The target is a Peptidase M15C domain-containing protein: MKLSEKRALFTQLLAQLILWAGTQDRVSVALDQVKRTQAEADANAKSGAGIRNSLHLLGLAGDLILYKDGKYMDKSEDYKFLGDYWKSLHPLCRWGGDFKSRPDGNHFSLEHEGVQ

The starting binder is a nanobody, numbered sequentially along its chain: QVQLVESGGGLVQAGGSLRLSCAASGRTDGTYAMGWFRQAPGKEREFVAVVIVIGDATDYAHSVKGRFTISRDNAKNTVYLQMNSLKPEDTAVYYCAVALLLRGGLVRVYWGQGTQVTVSS

This is the structural model for those sequences.
């Protein structure tokens, strides 16, 4: 699958996730970052966040911010219901809450060339 | 506020067709995606189809792919669902949904009241 096709697919699947989240009682979401600039990627690399950010540069990853009853949810486990739905949409879908060394529950991506 | 009005539901024999429409009105600036969900009695609301406003890219639930087509009118902020080769299993209340990007990156999802589709054998 070409990168351009993966970017289109990612966008379609992200829309499905967002709409599905709207079926969940007292839940709202916000888009944080979908495609990241090189300057943002460089800053994140210095902080130790950079490896996952390569998919953001390609437009194959996005971060959601979850609110329940207006309260910001900050634990990876709070995002599990979104992560499970995301993974059900396509074999290439990856949820950051499954990452072993640095779980990142707000991260949703398509795997590309072995990167999650 | 966004108001969504669905139309086009009804009773149809298996193998038949229906076209659903959903008109979005009100503060529709920032509409990101439009879609259809359905809910059969005793089941959870399930995804049917989505279209991304920029580029008109579409996707479908596996159970309807090849039979249903989502489209929209760029000028009218209206989304359509053409449903062909209908089966009794397609019987449900069909809901239109739109996702808007608001200030601060917040996404708000709006729903219509639903339209009944009944497919008789």
């Amino acid at each position: 699958m070409k990168l351009s096709e993966k970017r289109a697919l990612f966008t379609q699947l992200l829309a499905q996730l967002i709409l599905w989240a709207g079926t969940q009682d007292r839940v709202s979401v916000a888009l944080d970052q979908v495609k990241r600039t090189q300057a943002e990627a460089d800053a994140n690399a210095k902080s130790g966040a950079g490896i996952r950010n390569s998919l953001h540069l390609l437009g194959l990853a996005g971060d959601l911010i979850l609110y329940k009853d207006g309260k910001y949810m900050d634990k990876s486990e709070d995002y599990k219901f979104l992560g499970d739905y995301w993974k059900s949409l396509h074999p290439l879908c990856r949820w950051g809450g499954d990452f072993k060394s640095r779980p990142d529950g707000n991260h949703f991506s398509l795997e590309h060339e072995g990167v999650q | 506020q966004v108001q969504l009005v669905e139309s086009g539901g009804g009773l149809v024999q298996a193998g038949g067709s229906l076209r659903l429409s959903c008109a979005a009105s009100g503060r529709t600036d920032g509409t990101y995606a439009m879609g259809w969900f359905r809910q059969a009695p005793g089941k959870e609301r399930e995804f049917v189809a989505v279209v991304i406003v920029i580029g008109d890219a579409t996707d479908y639930a596996h159970s309807v792919k090849g039979r249903f087509t989502i489209s929209r009118d760029n000028a009218k902020n209206t989304v359509y669902l053409q449903m062909n080769s209908l089966k009794p299993e397609d019987t449900a209340v069909y809901y239109c949904a739109v996702a808007l990007l608001l200030r601060g990156g917040l996404v708000r999802v709006y729903w219509g009241q639903g339209t009944q589709v009944t497919v008789s054998s």

All the structures and outcomes that follow are computed predictions, and none has been tested at the bench.

## Design 1: Leu101Glu + Val107Ile

We begin with Leu101Glu + Val107Ile in the binder's CDR3, and predicted binding is stronger than for the starting nanobody. Val107 lies against the target's Ile18 and Leu31 and makes a backbone hydrogen bond with its Val29. Isoleucine keeps all of that and also packs against Val29, while position 101 only grazes the target with either side chain. A better-filled hydrophobic patch is a plausible explanation, though we cannot separate the edits. Both carry forward into the reference, our best design so far.

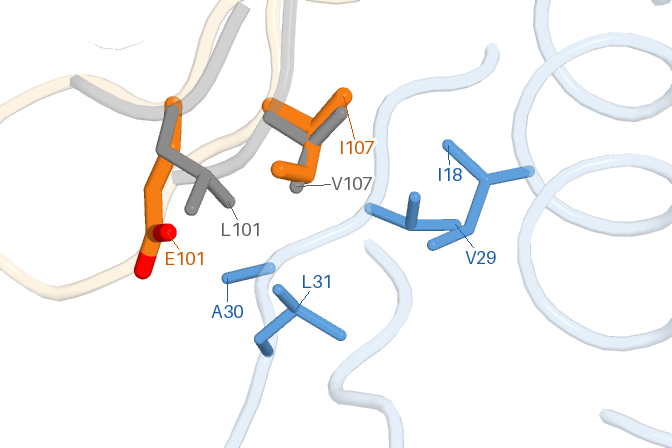
Val107Ile and Leu101Glu near target Ile18, Val29, Ala30 and Leu31, with old side chains in gray, new ones in orange and target residues in blue. The close-ups each come from a single predicted structure, whose polar contacts are dashed; the text goes by what most predictions agree on, which may be fewer bonds.

## Design 2: Tyr32Trp + Gly104Ile

Tyr32Trp + Gly104Ile is predicted to be deleterious. In CDR1, Tyr32 rests on the target's helical residues Ala15 and Ile18, and tryptophan extends that reach to Leu14. Over in CDR3, however, position 104 loses its light touch on the target, and Ile107 loses both its packing and its backbone hydrogen bond with target Val29. Either bulkier residue might be displacing the loop. We keep the reference.

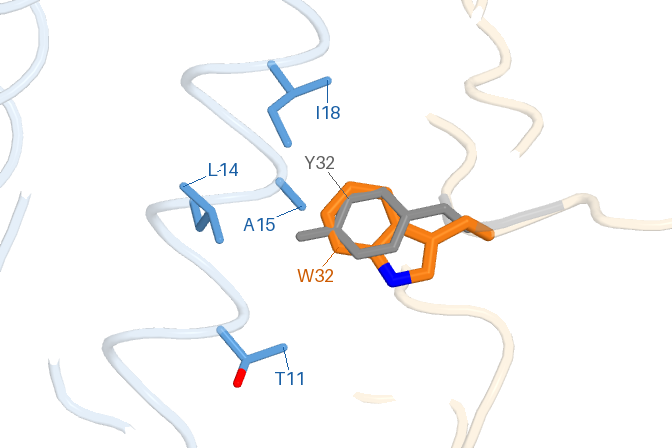
Tyr32Trp beside target Thr11, Leu14, Ala15 and Ile18.

## Design 3: Ile54Glu + Ala57Leu

With Ile54Glu + Ala57Leu in CDR2, predicted binding is much stronger. Ala57 reaches only the target's Gln12, whereas leucine stretches along the helix over Ala8, Thr11 and Gln12. Its binder neighbours join in: the Thr58 backbone hydrogen-bonds to Gln12, and Asp59 packs against it. Position 54 makes no lasting contact before or after, so the visible gains cluster around the leucine, although a contribution from glutamate remains possible. This becomes the reference.

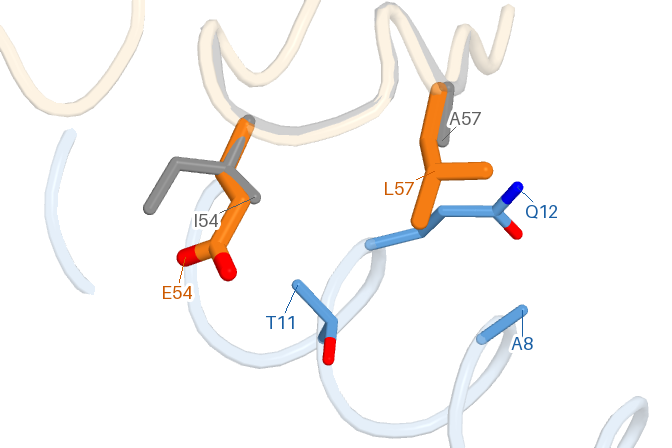
Ala57Leu and Ile54Glu with target Ala8, Thr11 and Gln12.

## Design 4: Ala33Leu + Glu101Tyr

Next comes Ala33Leu + Glu101Tyr, and predicted binding is much weaker. Ala33 in CDR1 hardly meets the target, while leucine presses on its Ala15, Ile18 and Leu19. But binder residues Tyr32, Ile52 and Leu57 each give up some packing on the helix, and position 101 no longer brushes target Leu31. Perhaps the leucine props the surfaces apart, so that its new contacts come at its neighbours' expense. Neither edit is kept.

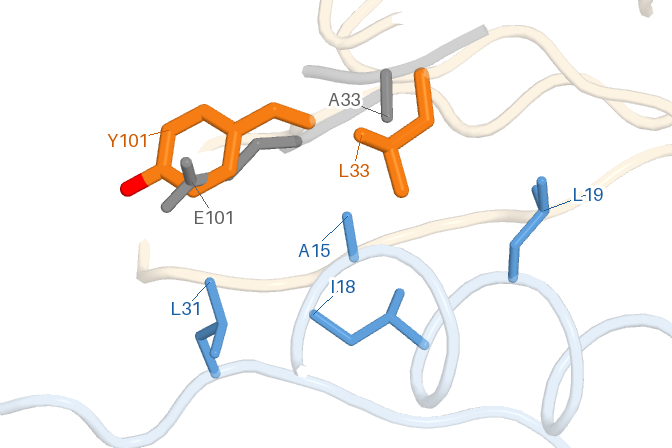
Ala33Leu and Glu101Tyr with target Ala15, Ile18, Leu19 and Leu31.

## Design 5: Tyr32Phe + Leu106Phe

Tyr32Phe + Leu106Phe gives weaker predicted binding. Without its hydroxyl, residue 32 holds on to target Ile18 but loses Ala15. In CDR3, Leu106 spans target Ala30 and Tyr67, and phenylalanine retains only Tyr67. The binder's Ile107 picks up Ala30, but CDR2 loses some helix packing. Even chemically conservative edits can apparently unsettle the fit, and the reference stands.

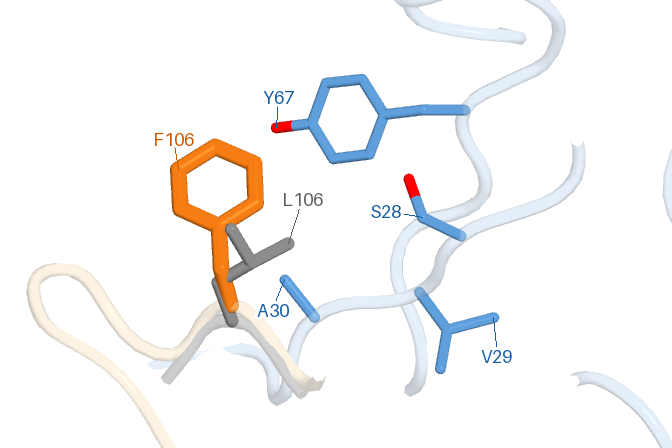
Leu106Phe beside target Ser28, Val29, Ala30 and Tyr67.

## Design 6: Tyr32Asp + Leu106Lys

At the same positions, Tyr32Asp + Leu106Lys is predicted to be strongly deleterious. The binder cannot be placed reliably on the target, so we have no new contacts to read. Both original side chains cover largely nonpolar surface, and burying a charge there would probably cost hydration with little in return. We leave both edits behind.

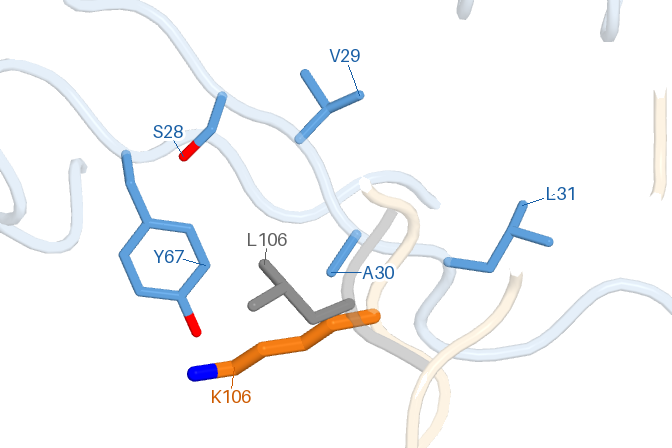
Leu106Lys with target Ser28, Val29, Ala30, Leu31 and Tyr67.

## Design 7: Tyr32Met + Ala99Phe

For Tyr32Met + Ala99Phe, predicted binding is much weaker. The modelled complex is again too uncertain to interpret. In the reference, Ala99 of CDR3 sits just within reach of target Ile18 and Leu19, so a phenyl ring may not have room. Losing the Tyr32 ring could equally be responsible. The reference is unchanged.

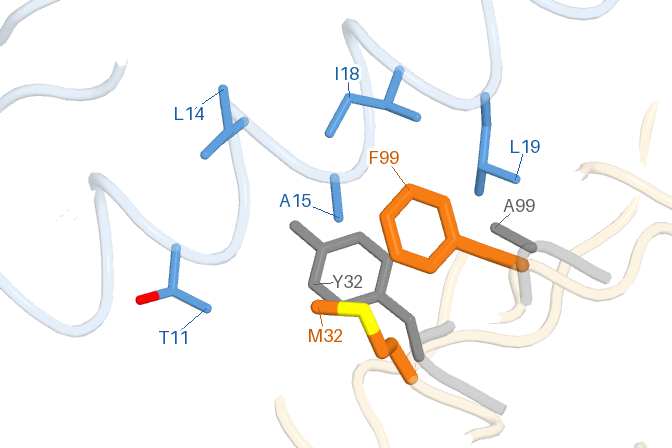
Tyr32Met and Ala99Phe with target Thr11, Leu14, Ala15, Ile18 and Leu19.

## Design 8: Tyr32Ser + Asp59Asn

The pair Tyr32Ser + Asp59Asn is predicted to be highly deleterious. Serine, small and polar, makes none of the tyrosine's contacts with target Ala15 and Ile18. In CDR2, asparagine preserves the hydrogen bond to target Gln16 but stops packing on Gln12, and the binder's Leu57 comes off target Thr11. The helix seems less well covered in several places, and we discard the pair.

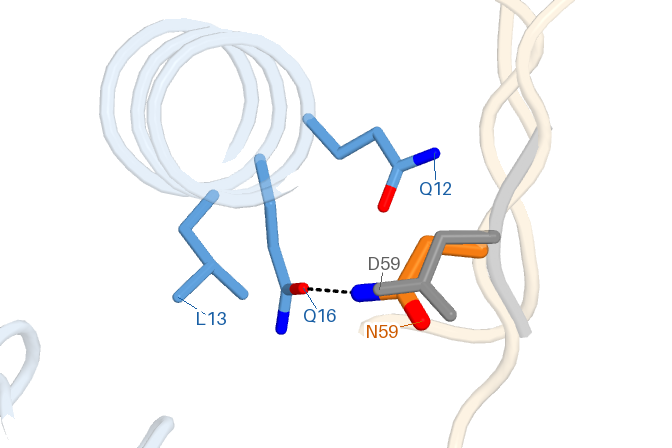
Asp59Asn beside target Gln12, Leu13 and Gln16.

## Design 9: Tyr32Met

Now we see Tyr32Met alone, and predicted binding is much weaker. Methionine leaves target Ala15 and Ile18 and settles against Leu31 instead. Here we can assign the loss to a single edit, and it suggests that being hydrophobic is not enough: a flexible chain does not reproduce the way a flat ring lies on this helix. Tyr32 stays.

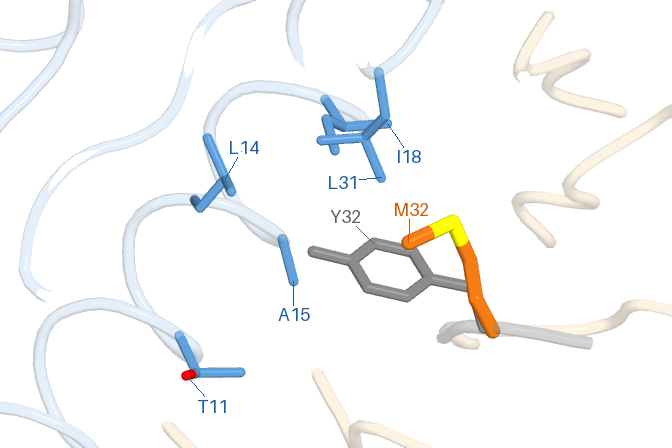
Tyr32Met with target Thr11, Leu14, Ala15, Ile18 and Leu31.

## Design 10: Ile52Val

Ile52Val, in CDR2, is predicted to be beneficial. Valine is one carbon smaller, and it keeps target Thr11 and Gln12 while releasing Ala15. The target's Gln12 also changes hydrogen-bond partner, from the binder's Thr58 backbone to Asp59. The smaller side chain may let the loop sit more comfortably against the helix, even though it touches less itself. We take this as the new reference.

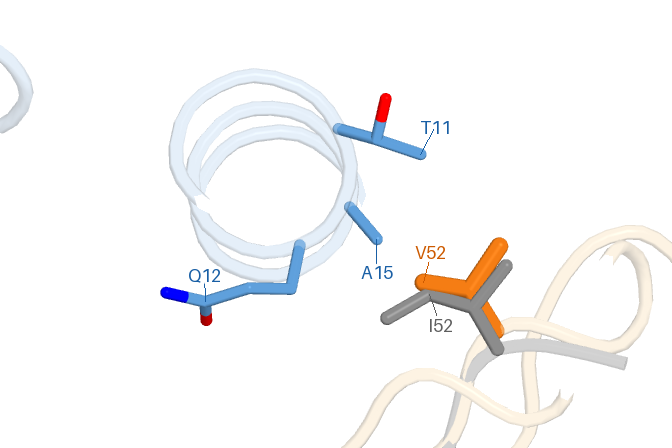
Ile52Val beside target Thr11, Gln12 and Ala15.

## Design 11: Val50Phe

With Val50Phe, predicted binding is far weaker. Val50 in CDR2 sits on target Gln16 and Leu19, and phenylalanine adds Gln12 and Ala15. Meanwhile the binder's Val52 loses its hold on target Thr11 and Gln12, and Asp59 loses its hydrogen bond to Gln12. Despite some gains elsewhere, the ring appears to crowd out its neighbours, so we keep valine.

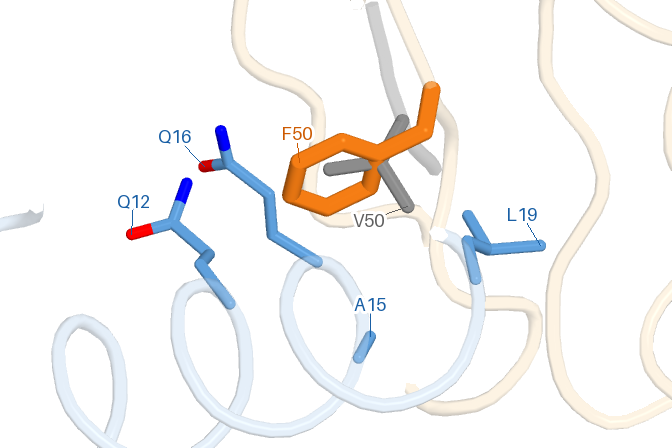
Val50Phe against target Gln12, Ala15, Gln16 and Leu19.

## Design 12: Asp59Leu + Gly105Leu

Asp59Leu + Gly105Leu is predicted to be neutral. Position 59 trades hydrogen bonds to target Gln12 and Gln16 for packing against those residues and Leu13, which may be a roughly even exchange. In CDR3, leucine at 105 preserves the backbone hydrogen bond that glycine makes with target Leu31. With no clear gain, the reference remains.

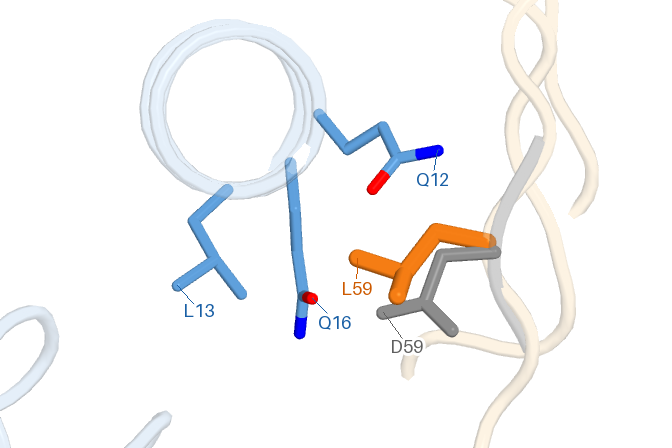
Asp59Leu beside target Gln12, Leu13 and Gln16.

## Design 13: Asp59Tyr + Leu106Val

After Asp59Tyr + Leu106Val, predicted binding is about the same. Tyrosine gives up the aspartate's hydrogen bonds and lies across target Leu9, Gln12 and Leu13. The shorter valine at 106 still meets target Ala30 but no longer Tyr67. Both positions may be tolerant, or a gain at one may hide a loss at the other. Neither edit carries forward.

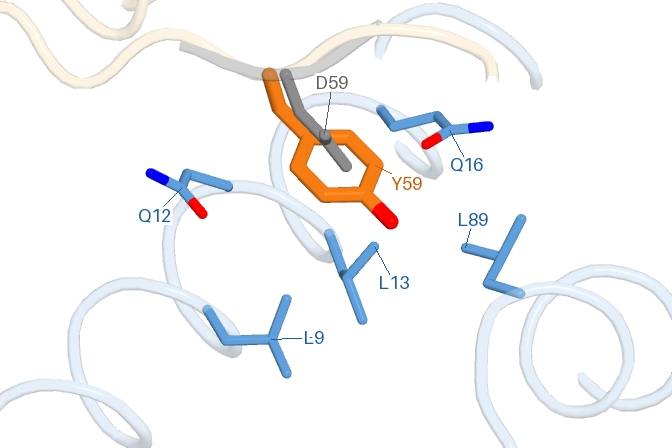
Asp59Tyr with target Leu9, Gln12, Leu13, Gln16 and Leu89.

## Design 14: Leu57Tyr + Val109Ile

Leu57Tyr + Val109Ile leaves predicted binding essentially unchanged. Tyrosine covers target Ala8 and Thr11, as leucine does in the current reference, and adds Gln12. In CDR3, isoleucine extends position 109 from target Gly22 to Ile18 and Leu19, while the binder's Leu106 loses target Tyr67. The contacts do not fully explain why the extra packing brings no benefit. We stay with the reference.

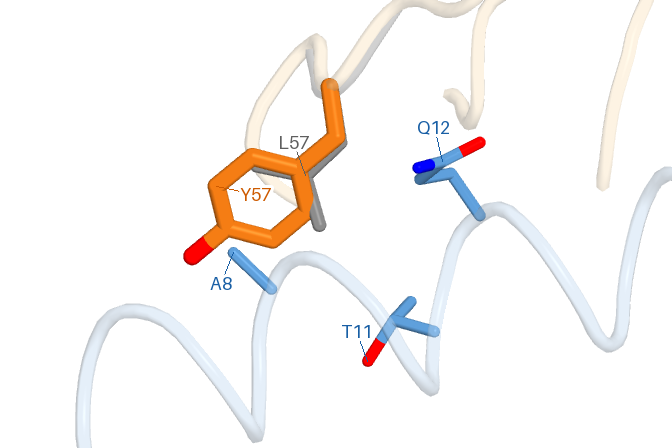
Leu57Tyr beside target Ala8, Thr11 and Gln12.

## Design 15: Val52Leu + Gly104Gln

Val52Leu + Gly104Gln is predicted to be strongly deleterious. Leucine reaches target Ala15, as isoleucine once did, while binder Asp59 loses its hydrogen bond to target Gln12 and Leu57 shifts from target Thr11 to Gln12. Glutamine at 104 only skims target Leu31. This fits a preference for a compact residue at 52, but replacing a flexible glycine could also strain CDR3. Both edits are dropped.

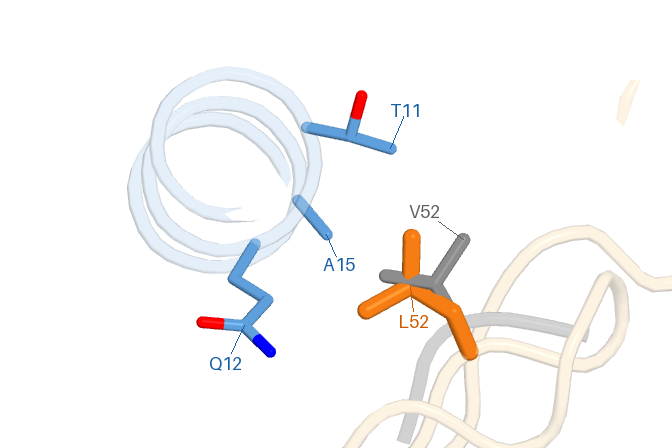
Val52Leu against target Thr11, Gln12 and Ala15.

## Design 16: Val52Met + Thr58Ile

With Val52Met + Thr58Ile, predicted binding is weaker. Methionine adds target Ala15 to the valine's contacts, and position 58 remains at the fringe of target Gln12. No lost contact accounts for the result. Still, every larger residue tried at 52 reaches Ala15 and appears in a design less favored than its valine counterpart, which hints at limited room. The reference holds.

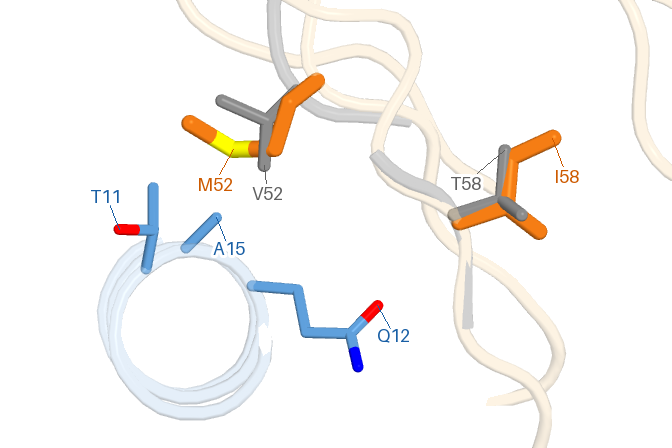
Val52Met and Thr58Ile with target Thr11, Gln12 and Ala15.

## Design 17: Asp59Glu + Leu106Asn

The combination Asp59Glu + Leu106Asn is predicted to be neutral. Glutamate keeps the charge, but packs on target Gln12 and Leu13 in place of the aspartate's hydrogen bonds. Asparagine at 106 makes only glancing contact with target Val29, Ala30 and Tyr67. So neither those hydrogen bonds nor the leucine's packing seems indispensable, perhaps because binder Leu57 and Thr58 take up contact with Gln12. The reference is retained.

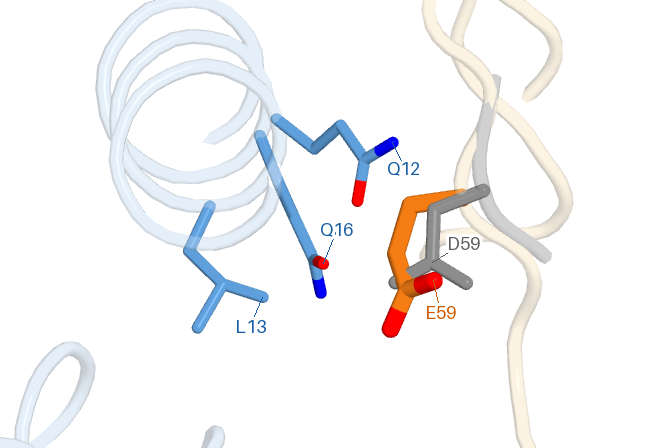
Asp59Glu beside target Gln12, Leu13 and Gln16.

## Design 18: Gly105Val

Gly105Val, on its own, makes predicted binding much weaker. The backbone hydrogen bond to target Leu31 disappears, valine merely brushes Leu31 and Asp32, and the binder's Leu106 comes away from target Tyr67. Recall that leucine at 105 keeps this bond, so having a side chain is unlikely to be the problem. Valine branches right next to the backbone, which may disfavor the conformation the bond needs. Glycine stays.

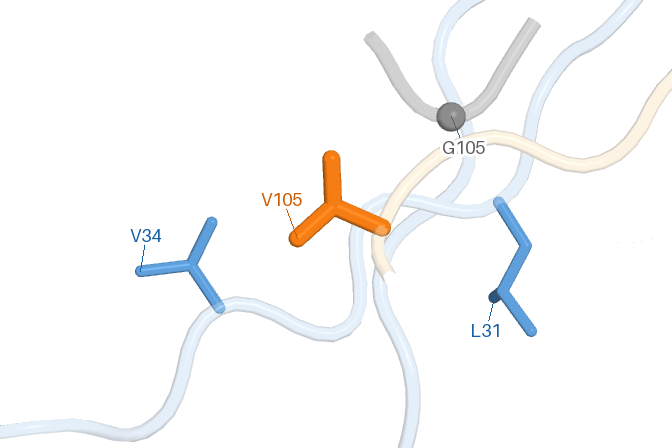
Gly105Val near target Leu31 and Val34.

## What this target wants

The best design overall is design 10, carrying Ile52Val + Ile54Glu + Ala57Leu + Leu101Glu + Val107Ile. Its predicted binding is much stronger than that of the starting nanobody, and its interface is modelled with confidence.

Here is its sequence: QVQLVESGGGLVQAGGSLRLSCAASGRTDGTYAMGWFRQAPGKEREFVAVVVVEGDLTDYAHSVKGRFTISRDNAKNTVYLQMNSLKPEDTAVYYCAVALELRGGLIRVYWGQGTQVTVSS

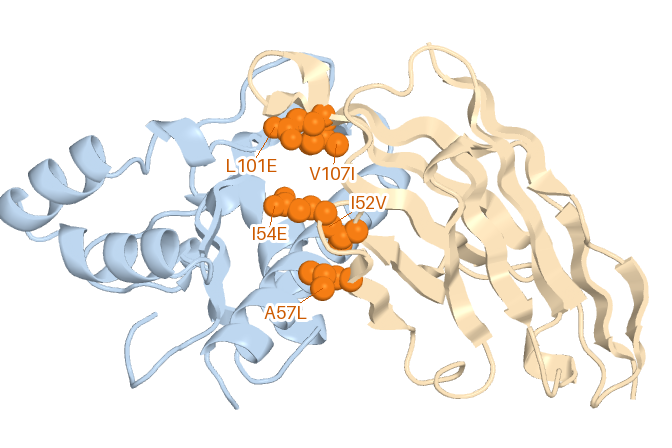
The final complex, with the target in pale blue, the binder in pale orange and side chains that differ from the start as orange spheres.

The predictions favor a binder that lies closely along the target helix from Ala8 to Thr23 while pairing with the nearby strand. On the helix, they favor tyrosine at binder position 32, compact valines at 50 and 52, and a larger side chain such as leucine or tyrosine at 57. The framework's Phe37, Phe47 and Trp111 cover the rest of the helix, though no edit tests them.

On the strand, they favor backbone hydrogen bonds from binder positions 105 and 107 to target Leu31 and Val29, with glycine at 105 and a branched hydrophobic residue such as isoleucine at 107. Binder positions 59 and 106 look more permissive, although that evidence comes entirely from paired edits.

The clearest things to avoid are methionine at 32, phenylalanine at 50 and valine at 105, each of which sharply weakens predicted binding by itself. Paired edits also caution against other replacements of Tyr32, extra bulk at 33, 52, 99 or 104, and lysine or phenylalanine at 106. Above all, the predictions favor side chains that fill the available space while leaving their neighbours seated on the target.